# Side-chain replacements in a nanobody modelled against ribosomal protein uL30

The target was large ribosomal subunit protein uL30 from a Chloroflexota bacterium: MAARRTSSNPRTIKVKWVRSEIGHKAAARGTIRALGLRRLHHTVVVADTPQIRGMLRRVAFLVEVTEPGAEGSAE

The starting binder was a nanobody (VHH): EVQLVESGGGLVQPGGSLRLSCAASGRTDGTISMGWFRQAPGQEREFVALISIDDGETDYSDSAKGRFTISRDNAKNTVYLQMNSLKPEDTGVYFCAAFVQRGAINVYWGQGTQVTVSS

Computed backbone of the complex, before any changes:
């Protein structure tokens, strides 16, 4: 019997804030804060949804994005 | 699931004011912040304002600072966006967003409310 996963287990991605938003638009800072990133160099785990992906695209130059268990592969 | 219902949009003249409301219902435990994003035709959704649920800290885009105020009703899971001194460039669909942490952070969106600023 397969009892490894019994409920919704959405894909997640890790987002680390790695570069200061100083000198960039305030909308980028707002997006960083909306994603729960409150301190430089800290990491949050977010759901992998199209809406979250769109937000990450806006701040791609400020963050490192890593999928759990899929590091360093194609992209 | 969290359900978000926006209201308060409409047509207003430049310099006018609108107050948007967003009521959250359903499974709201774990909500860490709520806020407003907007989308104008031909553009991607952009940040406007955010309020943190635990401490009430707010953050605003440069275009919103000084003109918009986000607030929360402590007795309800409802946030408001008071928009003053509206300009034509504020026109767009305003979406309420709730960021909910249950392990991972998810975002939930309302269906949006149209704000049109035109003379």
């Amino acid at each position: 019997m397969a009892a490894r996963r019994t409920s919704s287990n959405p894909r997640t991605i890790k987002v680390k804030w790695v570069r200061s938003e100083i000198g960039h638009k305030a909308a980028a800072r707002g997006t960083i804060r909306a994603l729960g990133l409150r301190r430089l160099h800290h990491t949050v785990v977010v759901a992998d949804t199209p809406q979250i992906r769109g937000m990450l695209r806006r701040v791609a130059f400020l963050v490192e994005v890593t999928e759990p268990g899929a590091e360093g592969s194609a992209e | 699931e969290v359900q978000l219902v926006e209201s308060g949009g409409g047509l207003v003249q430049p310099g006018g004011s609108l107050r948007l409301s967003c009521a959250a219902s359903g499974r709201t435990d774990g909500t860490i912040s709520m806020g407003w994003f907007r989308q104008a035709p031909g553009q991607e959704r952009e940040f406007v304002a955010l309020i943190s649920i635990d401490d009430g800290e707010t953050d605003y885009s440069d275009s919103a600072k000084g003109r918009f105020t986000i607030s929360r009703d402590n007795a309800k899971n409802t946030v408001y966006l008071q928009m003053n001194s509206l300009k034509p460039e504020d026109t767009g669909v305003y979406f309420c967003a709730a960021f909910v942490q249950r392990g991972a952070i998810n975002v939930y969106w309302g269906q949006g409310t149209q704000v049109t600023v035109s003379s």

The site comprised a target helix around Arg33 and Ala34, a strand running through Val45, Val46 and Ala47, and a helical stretch bearing Gln51, Ile52 and Met55. The binder's CDR2 loop offered acidic side chains to target Arg33 and Arg38, while CDR3 lay along the strand, hydrogen-bonding backbone to backbone.

All structures and binding effects described here came from computational prediction, not from experiment. Each variant was made from, and compared with, the best design so far, called the template. Numbering runs sequentially along each chain rather than following an antibody scheme.

## p.Leu50Met/p.Phe99His/p.Ala104Val/p.Ile105Met

With p.Leu50Met/p.Phe99His/p.Ala104Val/p.Ile105Met, binding would probably have been compromised. In the template, binder Leu50 and Phe99 covered target Ala34, while Ala104 and Ile105 rested on the strand. The variant could not be placed reliably, so its new contacts were unknown, and the starting design stayed.

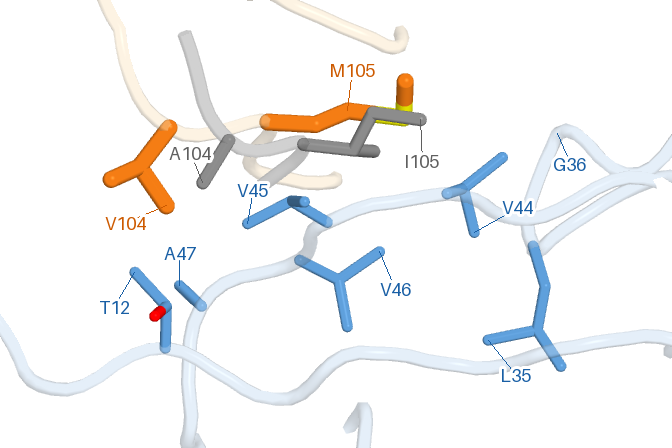
Binder p.Ile105Met/p.Ala104Val near target Val44, Val45 and Val46, with old side chains gray, new ones orange and target residues blue. Throughout, dashed lines are the polar contacts of just the one model drawn; the text follows the consensus of the predictions, so the two can differ.

## p.Ser33Ala/p.Asp59Gly/p.Phe99Asn/p.Gly103His

Modelling p.Ser33Ala/p.Asp59Gly/p.Phe99Asn/p.Gly103His suggested poorer binding. The variant removed the acid that paired with target Arg33 and the ring that lay against target Ala34 and Met55. Either loss might have mattered, but no dependable pose emerged to show how.

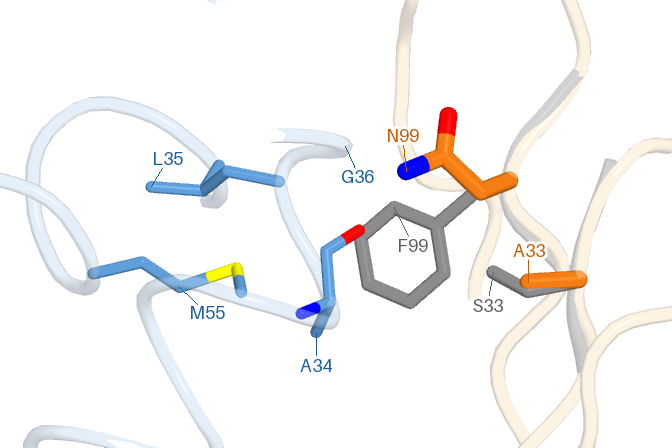
Binder p.Phe99Asn/p.Ser33Ala, laid onto the template's pose, near target Ala34, Leu35 and Met55.

## p.Ser33Phe/p.Asp54Ser

When introduced, p.Ser33Phe/p.Asp54Ser impaired predicted binding. A bulky ring replaced a serine that grazed target Ala34, and the acid bridging to target Arg38 was removed. Crowding was one possible explanation, though the pose was too uncertain to tell.

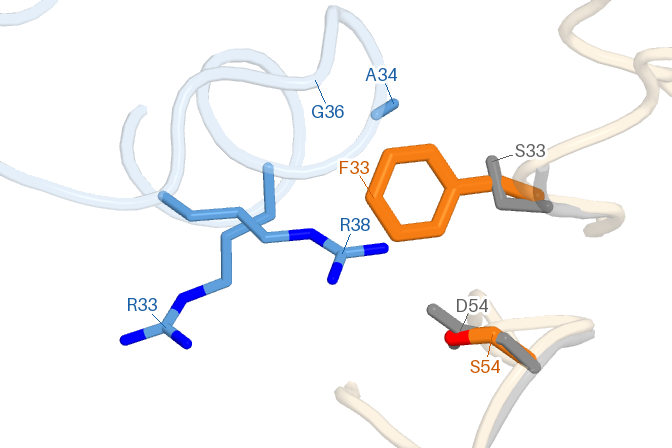
Binder p.Ser33Phe/p.Asp54Ser, laid onto the template's pose, near target Arg33, Ala34 and Arg38.

## p.Thr31Ile

The replacement p.Thr31Ile left the binder's predicted hold much as it was. Neither side chain at this CDR1 position consistently reached the target, so the added hydrophobic surface apparently had nothing to cover. Threonine was retained.

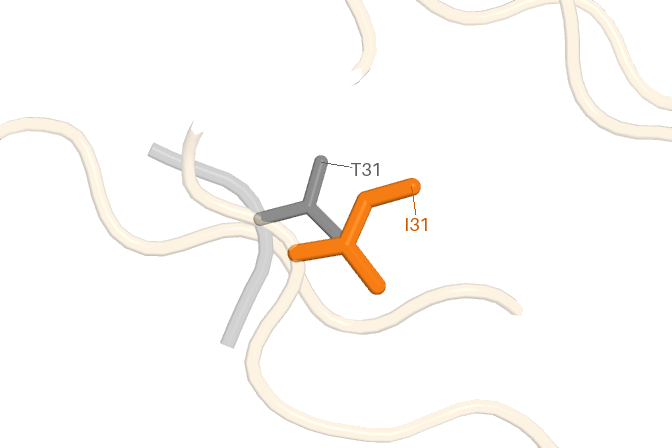
Binder p.Thr31Ile, with no target residue close enough to draw.

## p.Gly103Arg

With p.Gly103Arg, binding would probably have been improved, and this variant became the template. Like the glycine, the CDR3 arginine only brushed target Val45. Elsewhere, binder Asp62 gained a hydrogen bond to the backbone of target Ala26. The local contacts did not explain the benefit, which may have been indirect, since replacing glycine restricts a loop's flexibility.

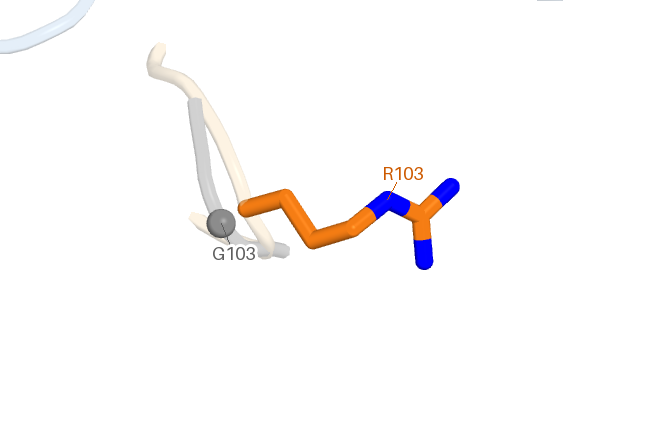
Binder p.Gly103Arg, with no target residue close enough to draw.

## p.Ser52Val/p.Ile105Val

Modelling p.Ser52Val/p.Ile105Val suggested better binding, and both replacements were carried forward. Binder position 52 gave up a hydrogen bond to target Arg33, leaving only glancing contacts. Binder Val105 kept the backbone hydrogen bonds to target Val45 and Ala47 and the contact with Val46, but exchanged target Val44 for Leu35.

Binder Phe99 also reached target Leu35, and binder Ser33 hydrogen-bonded to the backbone of target Ala34. The shorter valine, still well suited to a strand, may have let the binder settle closer, although neither replacement was tried alone.

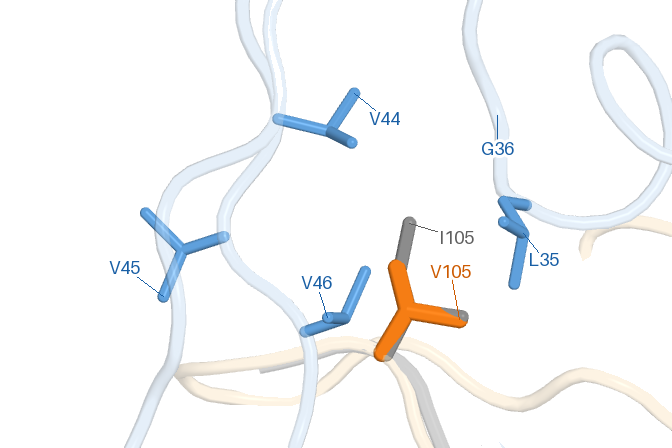
Binder p.Ile105Val near target Leu35, Val44, Val45 and Val46.

## p.Leu50Thr/p.Asp59Ser/p.Phe99His/p.Val107Leu

When introduced, p.Leu50Thr/p.Asp59Ser/p.Phe99His/p.Val107Leu severely impaired predicted binding. Both Leu50 and Phe99, the binder's hydrophobic cover for target Ala34, became more polar, and the acid bridging to target Arg29 and Arg33 was removed. Without a trustworthy pose, these changes could not be separated from the larger side chain facing target Ile52.

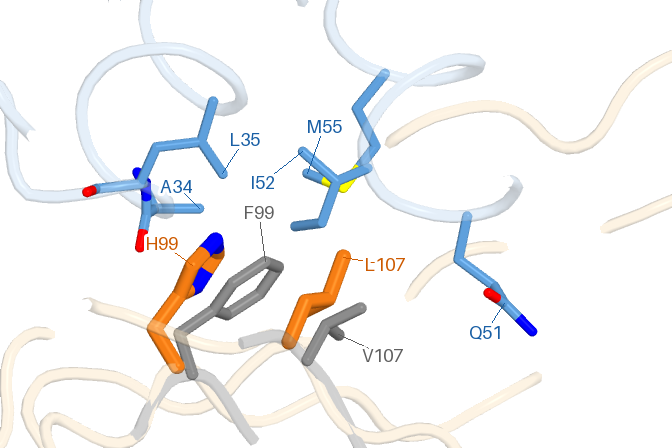
Binder p.Phe99His/p.Val107Leu, laid onto the template's pose, near target Ala34, Ile52 and Met55.

## p.Ser33Ala/p.Asp54Arg

The pair p.Ser33Ala/p.Asp54Arg left the predicted hold much looser. Binder Ala33, lacking a hydroxyl, lost the hydrogen bond to target Ala34, while Arg54 put a positive charge beside target Arg38 where a salt bridge had been. Binder Leu50 gained target Gly30, but Phe99 lost target Leu35. In this pose, charge repulsion was a plausible contributor.

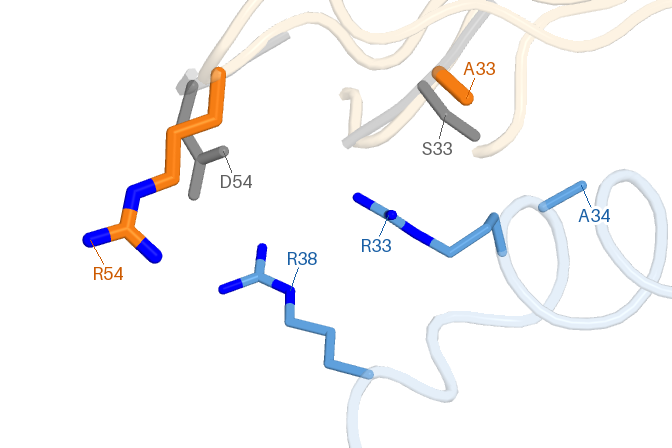
Binder p.Ser33Ala/p.Asp54Arg near target Arg33, Ala34 and Arg38.

## p.Ser33Thr/p.Leu50Phe/p.Ala104Phe/p.Val105His

With p.Ser33Thr/p.Leu50Phe/p.Ala104Phe/p.Val105His, binding would probably have been badly compromised. Every replacement added bulk against the target's helix or strand, and histidine brought polarity to the hydrophobic patch at target Leu35 and Val46. The binder's placement was unresolved, so a poor fit remained an inference.

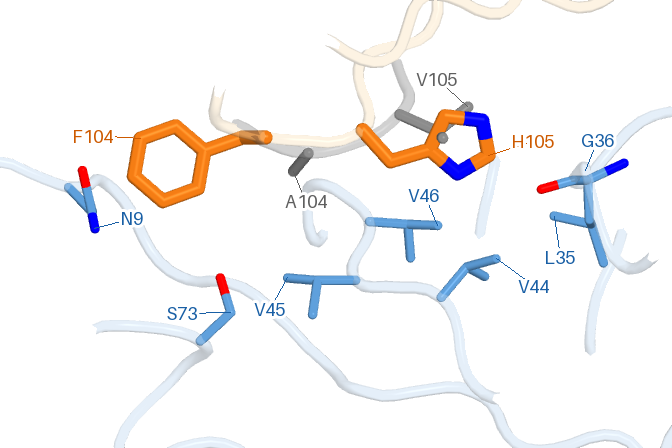
Binder p.Val105His/p.Ala104Phe near target Leu35, Val44, Val45 and Val46.

## p.Val52Ser/p.Asp54Gly/p.Glu57Ile/p.Val105Ile

Modelling p.Val52Ser/p.Asp54Gly/p.Glu57Ile/p.Val105Ile suggested much poorer binding. The binder lost salt bridges from Asp54 to target Arg38 and from Glu57 to target Arg33, with little in return, and binder Lys65 approached the like-charged target Arg29. Restoring Ser52 and Ile105 was accompanied by loss of the Leu35 contacts on the target and of binder Ser33's hydrogen bond. The backbone pairing survived but apparently could not compensate.

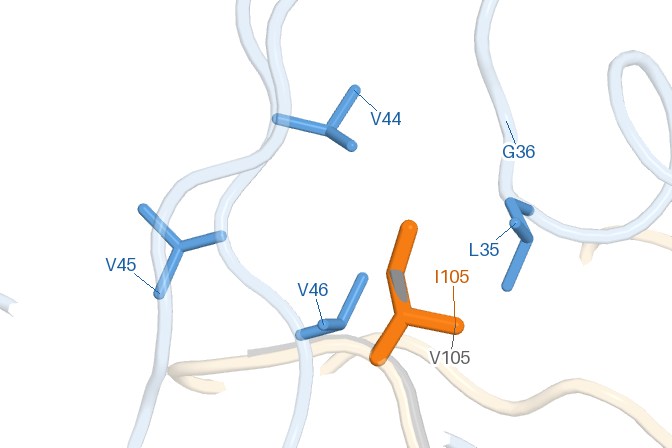
Binder p.Val105Ile near target Leu35, Val44, Val45 and Val46.

## p.Ser33Ala/p.Asp54Arg/p.Glu57Ile/p.Val107Leu

When introduced, p.Ser33Ala/p.Asp54Arg/p.Glu57Ile/p.Val107Leu improved predicted binding, and the whole set entered the template. The pose shifted. Binder Ala33 and Ile32 now nestled against target Ala34, and Arg54 made no persistent contact, escaping target Arg38. Binder Ile57 lay against target Arg29, whose aliphatic stem can accommodate a hydrophobic neighbor, in place of the old salt bridge to target Arg33.

Binder Leu107 reached target Gln51 as well as Ile52, and framework Phe37 and Arg45 also met that glutamine. In exchange, binder Phe47 left target Ala27 and Gly30, and Leu50 left target Arg33. Each replacement had appeared in a losing variant, so their value probably depended on the combination and its new pose.

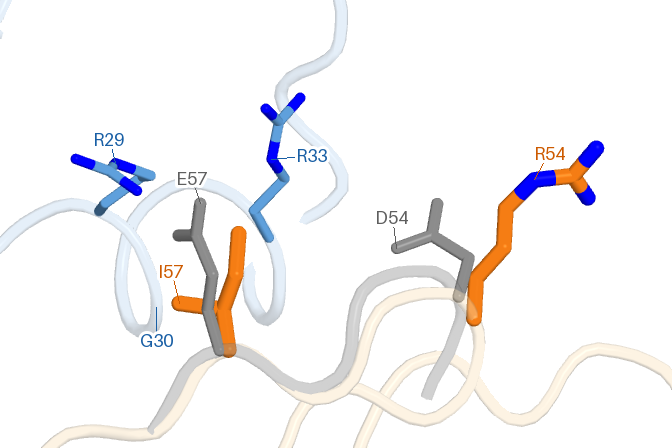
Binder p.Glu57Ile/p.Asp54Arg near target Arg29, Gly30 and Arg33, with the old binder laid onto the new pose.

## p.Val52Arg/p.Ile57Trp/p.Val105Met/p.Leu107Ile

The set p.Val52Arg/p.Ile57Trp/p.Val105Met/p.Leu107Ile left the predicted hold far looser. Binder Val52 had sat against target Gly30 and Arg33, so arginine risked both crowding and repulsion. The other replacements reshaped side chains touching target Arg29, Leu35 and Ile52. No reliable pose was available to distinguish these possibilities.

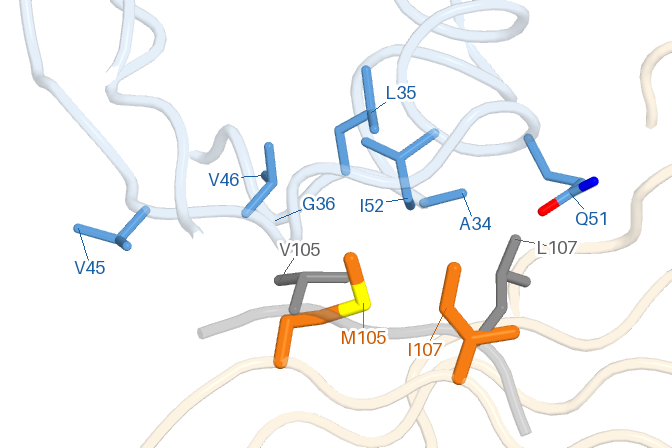
Binder p.Val105Met/p.Leu107Ile, laid onto the template's pose, near target Leu35, Val46, Gln51 and Ile52.

## p.Ile32Val/p.Leu107Asn

With p.Ile32Val/p.Leu107Asn, binding would probably have been greatly compromised. Valine trimmed the side chain touching target Ala34, while asparagine placed a polar amide where leucine had covered target Gln51 and Ile52. Reduced hydrophobic contact was a reasonable guess, but the complex was not modelled with confidence.

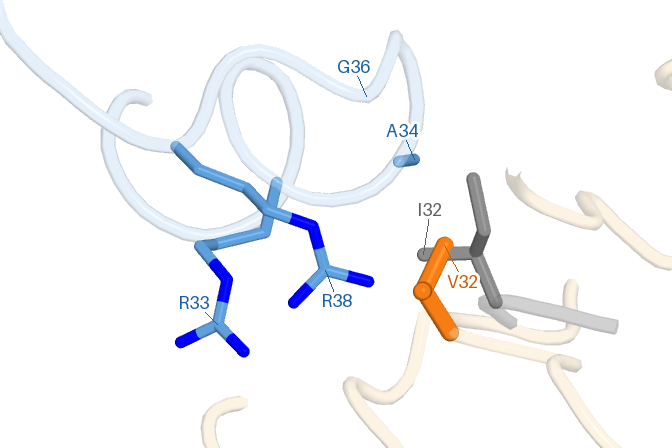
Binder p.Ile32Val near target Arg33, Ala34 and Arg38.

## p.Val105Leu/p.Leu107Tyr

Modelling p.Val105Leu/p.Leu107Tyr suggested far poorer binding. Both CDR3 side chains grew, one facing target Leu35 and the other target Gln51 and Ile52. They may have outgrown the available space, although the uncertain pose could not confirm this.

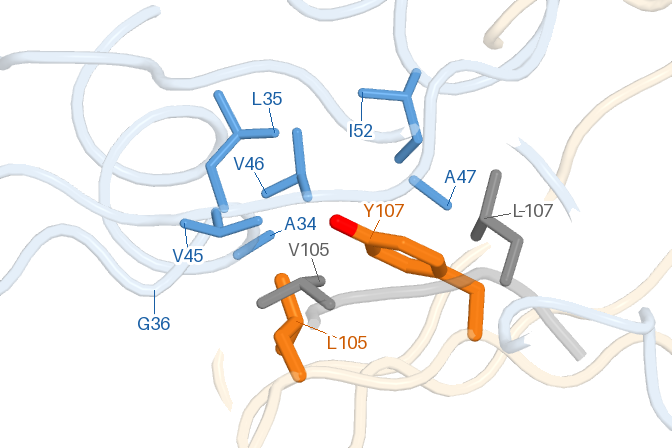
Binder p.Val105Leu/p.Leu107Tyr near target Leu35, Val46 and Ile52.

## p.Leu107Phe

Introduced alone, p.Leu107Phe sharply impaired predicted binding. The ring still touched target Gln51 and Ile52, but binder Arg45 lost target Gln51 and binder Tyr60 lost its backbone hydrogen bond to target Arg58. Binder Asp59 gained a contact with target Gly30. The larger, rigid side chain probably disturbed the surrounding fit, suggesting that hydrophobicity alone was insufficient here.

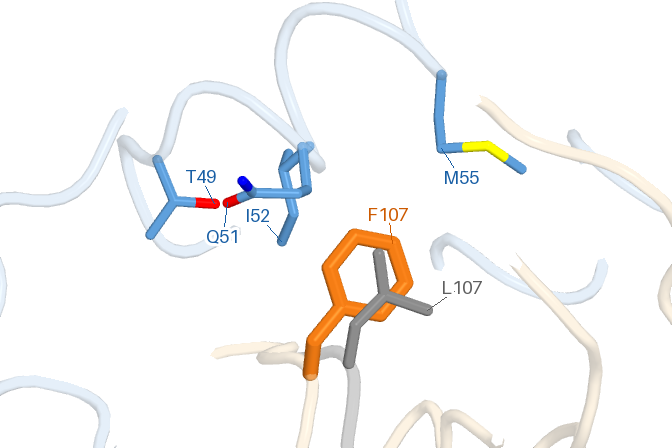
Binder p.Leu107Phe near target Gln51, Ile52 and Met55.

## p.Arg103Ile/p.Ala104Leu

The pair p.Arg103Ile/p.Ala104Leu left the predicted hold essentially unchanged, and the template stayed. Binder position 103 lost its light touch on target Val45, while Leu104 added target Ala47 to alanine's contacts with Val45 and Val46. Either both positions were tolerant or their effects cancelled.

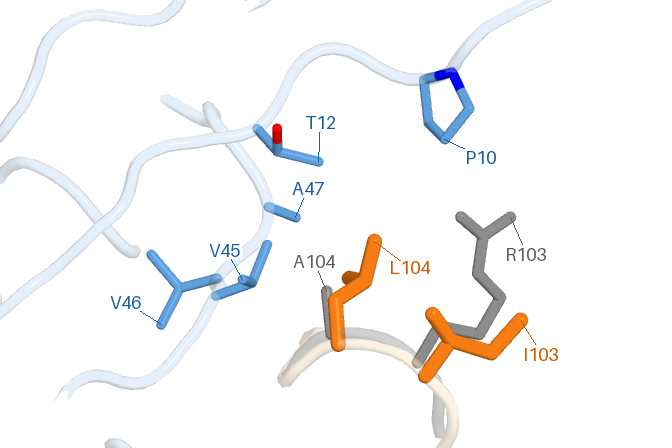
Binder p.Ala104Leu/p.Arg103Ile near target Val45, Val46 and Ala47.

## p.Ile32Asp/p.Phe99Tyr/p.Asn106Gly/p.Leu107Asp

With p.Ile32Asp/p.Phe99Tyr/p.Asn106Gly/p.Leu107Asp, binding would probably have been severely compromised. Acids replaced hydrophobic side chains facing target Ala34 and Ile52, the ring beside target Met55 gained a hydroxyl, and the side chain touching target Ala47 vanished. Burying unpaired charges is generally costly, though no credible pose showed whether that was the cause.

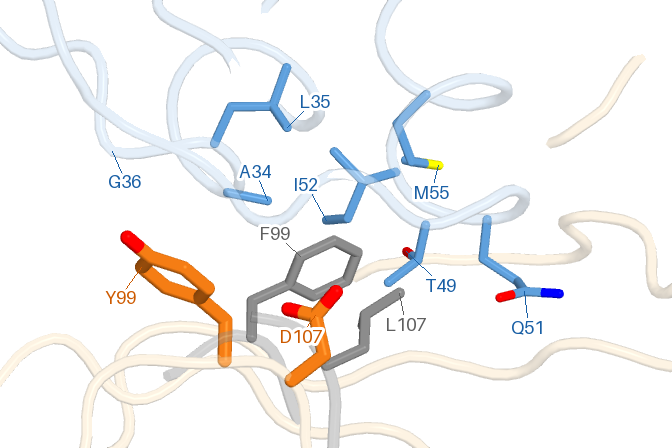
Binder p.Phe99Tyr/p.Leu107Asp, laid onto the template's pose, near target Ala34, Ile52 and Met55.

## p.Asp55Gly/p.Val105Phe

Modelling p.Asp55Gly/p.Val105Phe suggested poorer binding. Binder Phe105 kept the backbone pairing and extended from target Leu35 to Ala34, Val46 and Ile52, while binder Asp59 gained target Gly30. However, binder Ala104 lost target Val46, and glycine abolished Asp55's salt bridge to target Arg33. The lost charge pair, strain from the ring, or both may have outweighed the wider contact.

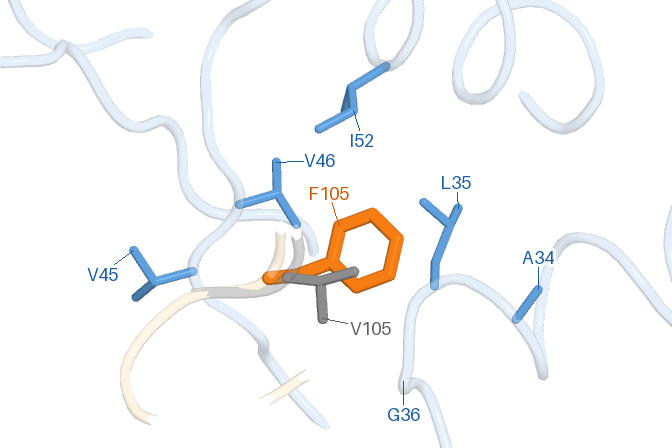
Binder p.Val105Phe near target Ala34, Leu35, Val46 and Ile52.

## The final design and what the target favored

The best design carried p.Ser33Ala/p.Ser52Val/p.Asp54Arg/p.Glu57Ile/p.Gly103Arg/p.Ile105Val/p.Val107Leu. It was predicted to bind far better than the start, through a confidently modelled interface.

Its sequence was: EVQLVESGGGLVQPGGSLRLSCAASGRTDGTIAMGWFRQAPGQEREFVALIVIRDGITDYSDSAKGRFTISRDNAKNTVYLQMNSLKPEDTGVYFCAAFVQRRAVNLYWGQGTQVTVSS

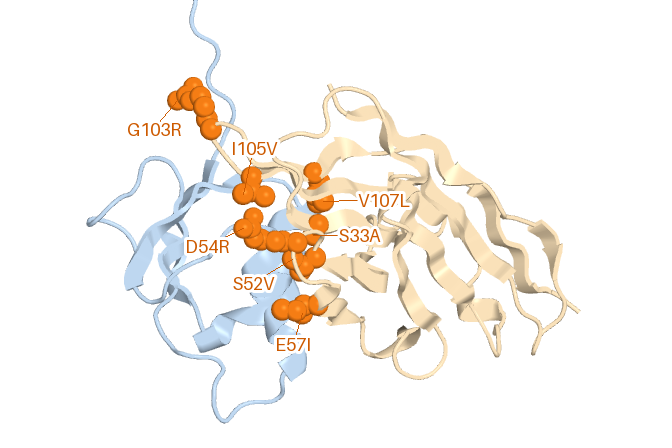
The final complex, with the target pale blue, the binder pale orange and side chains differing from the start as orange spheres.

The predictions favored hydrophobic cover for the target helix at Gly30 and Ala34, supplied by binder Ile32, Ala33, Leu50, Val52 and Phe99, with Ile57 against target Arg29. Every variant that changed Leu50 or Phe99 fared worse, though always alongside other replacements.

Along the target strand, they favored backbone pairing with Val45 and Ala47, with compact binder Val105 facing target Leu35. Beside target Gln51 and Ile52, they favored a medium aliphatic side chain, binder Leu107, supported by framework Phe37, Arg45 and Trp109. Acids remained where the pose paired them: binder Asp55 with target Arg33, and binder Asp59 with target Arg58 and Thr31.

The predictions argued most directly against an aromatic ring at binder position 107. Less certainly, because replacements came together, they disfavored extra bulk at 105, polar groups at 32, 99 or 107, and a positive charge held close to a target arginine.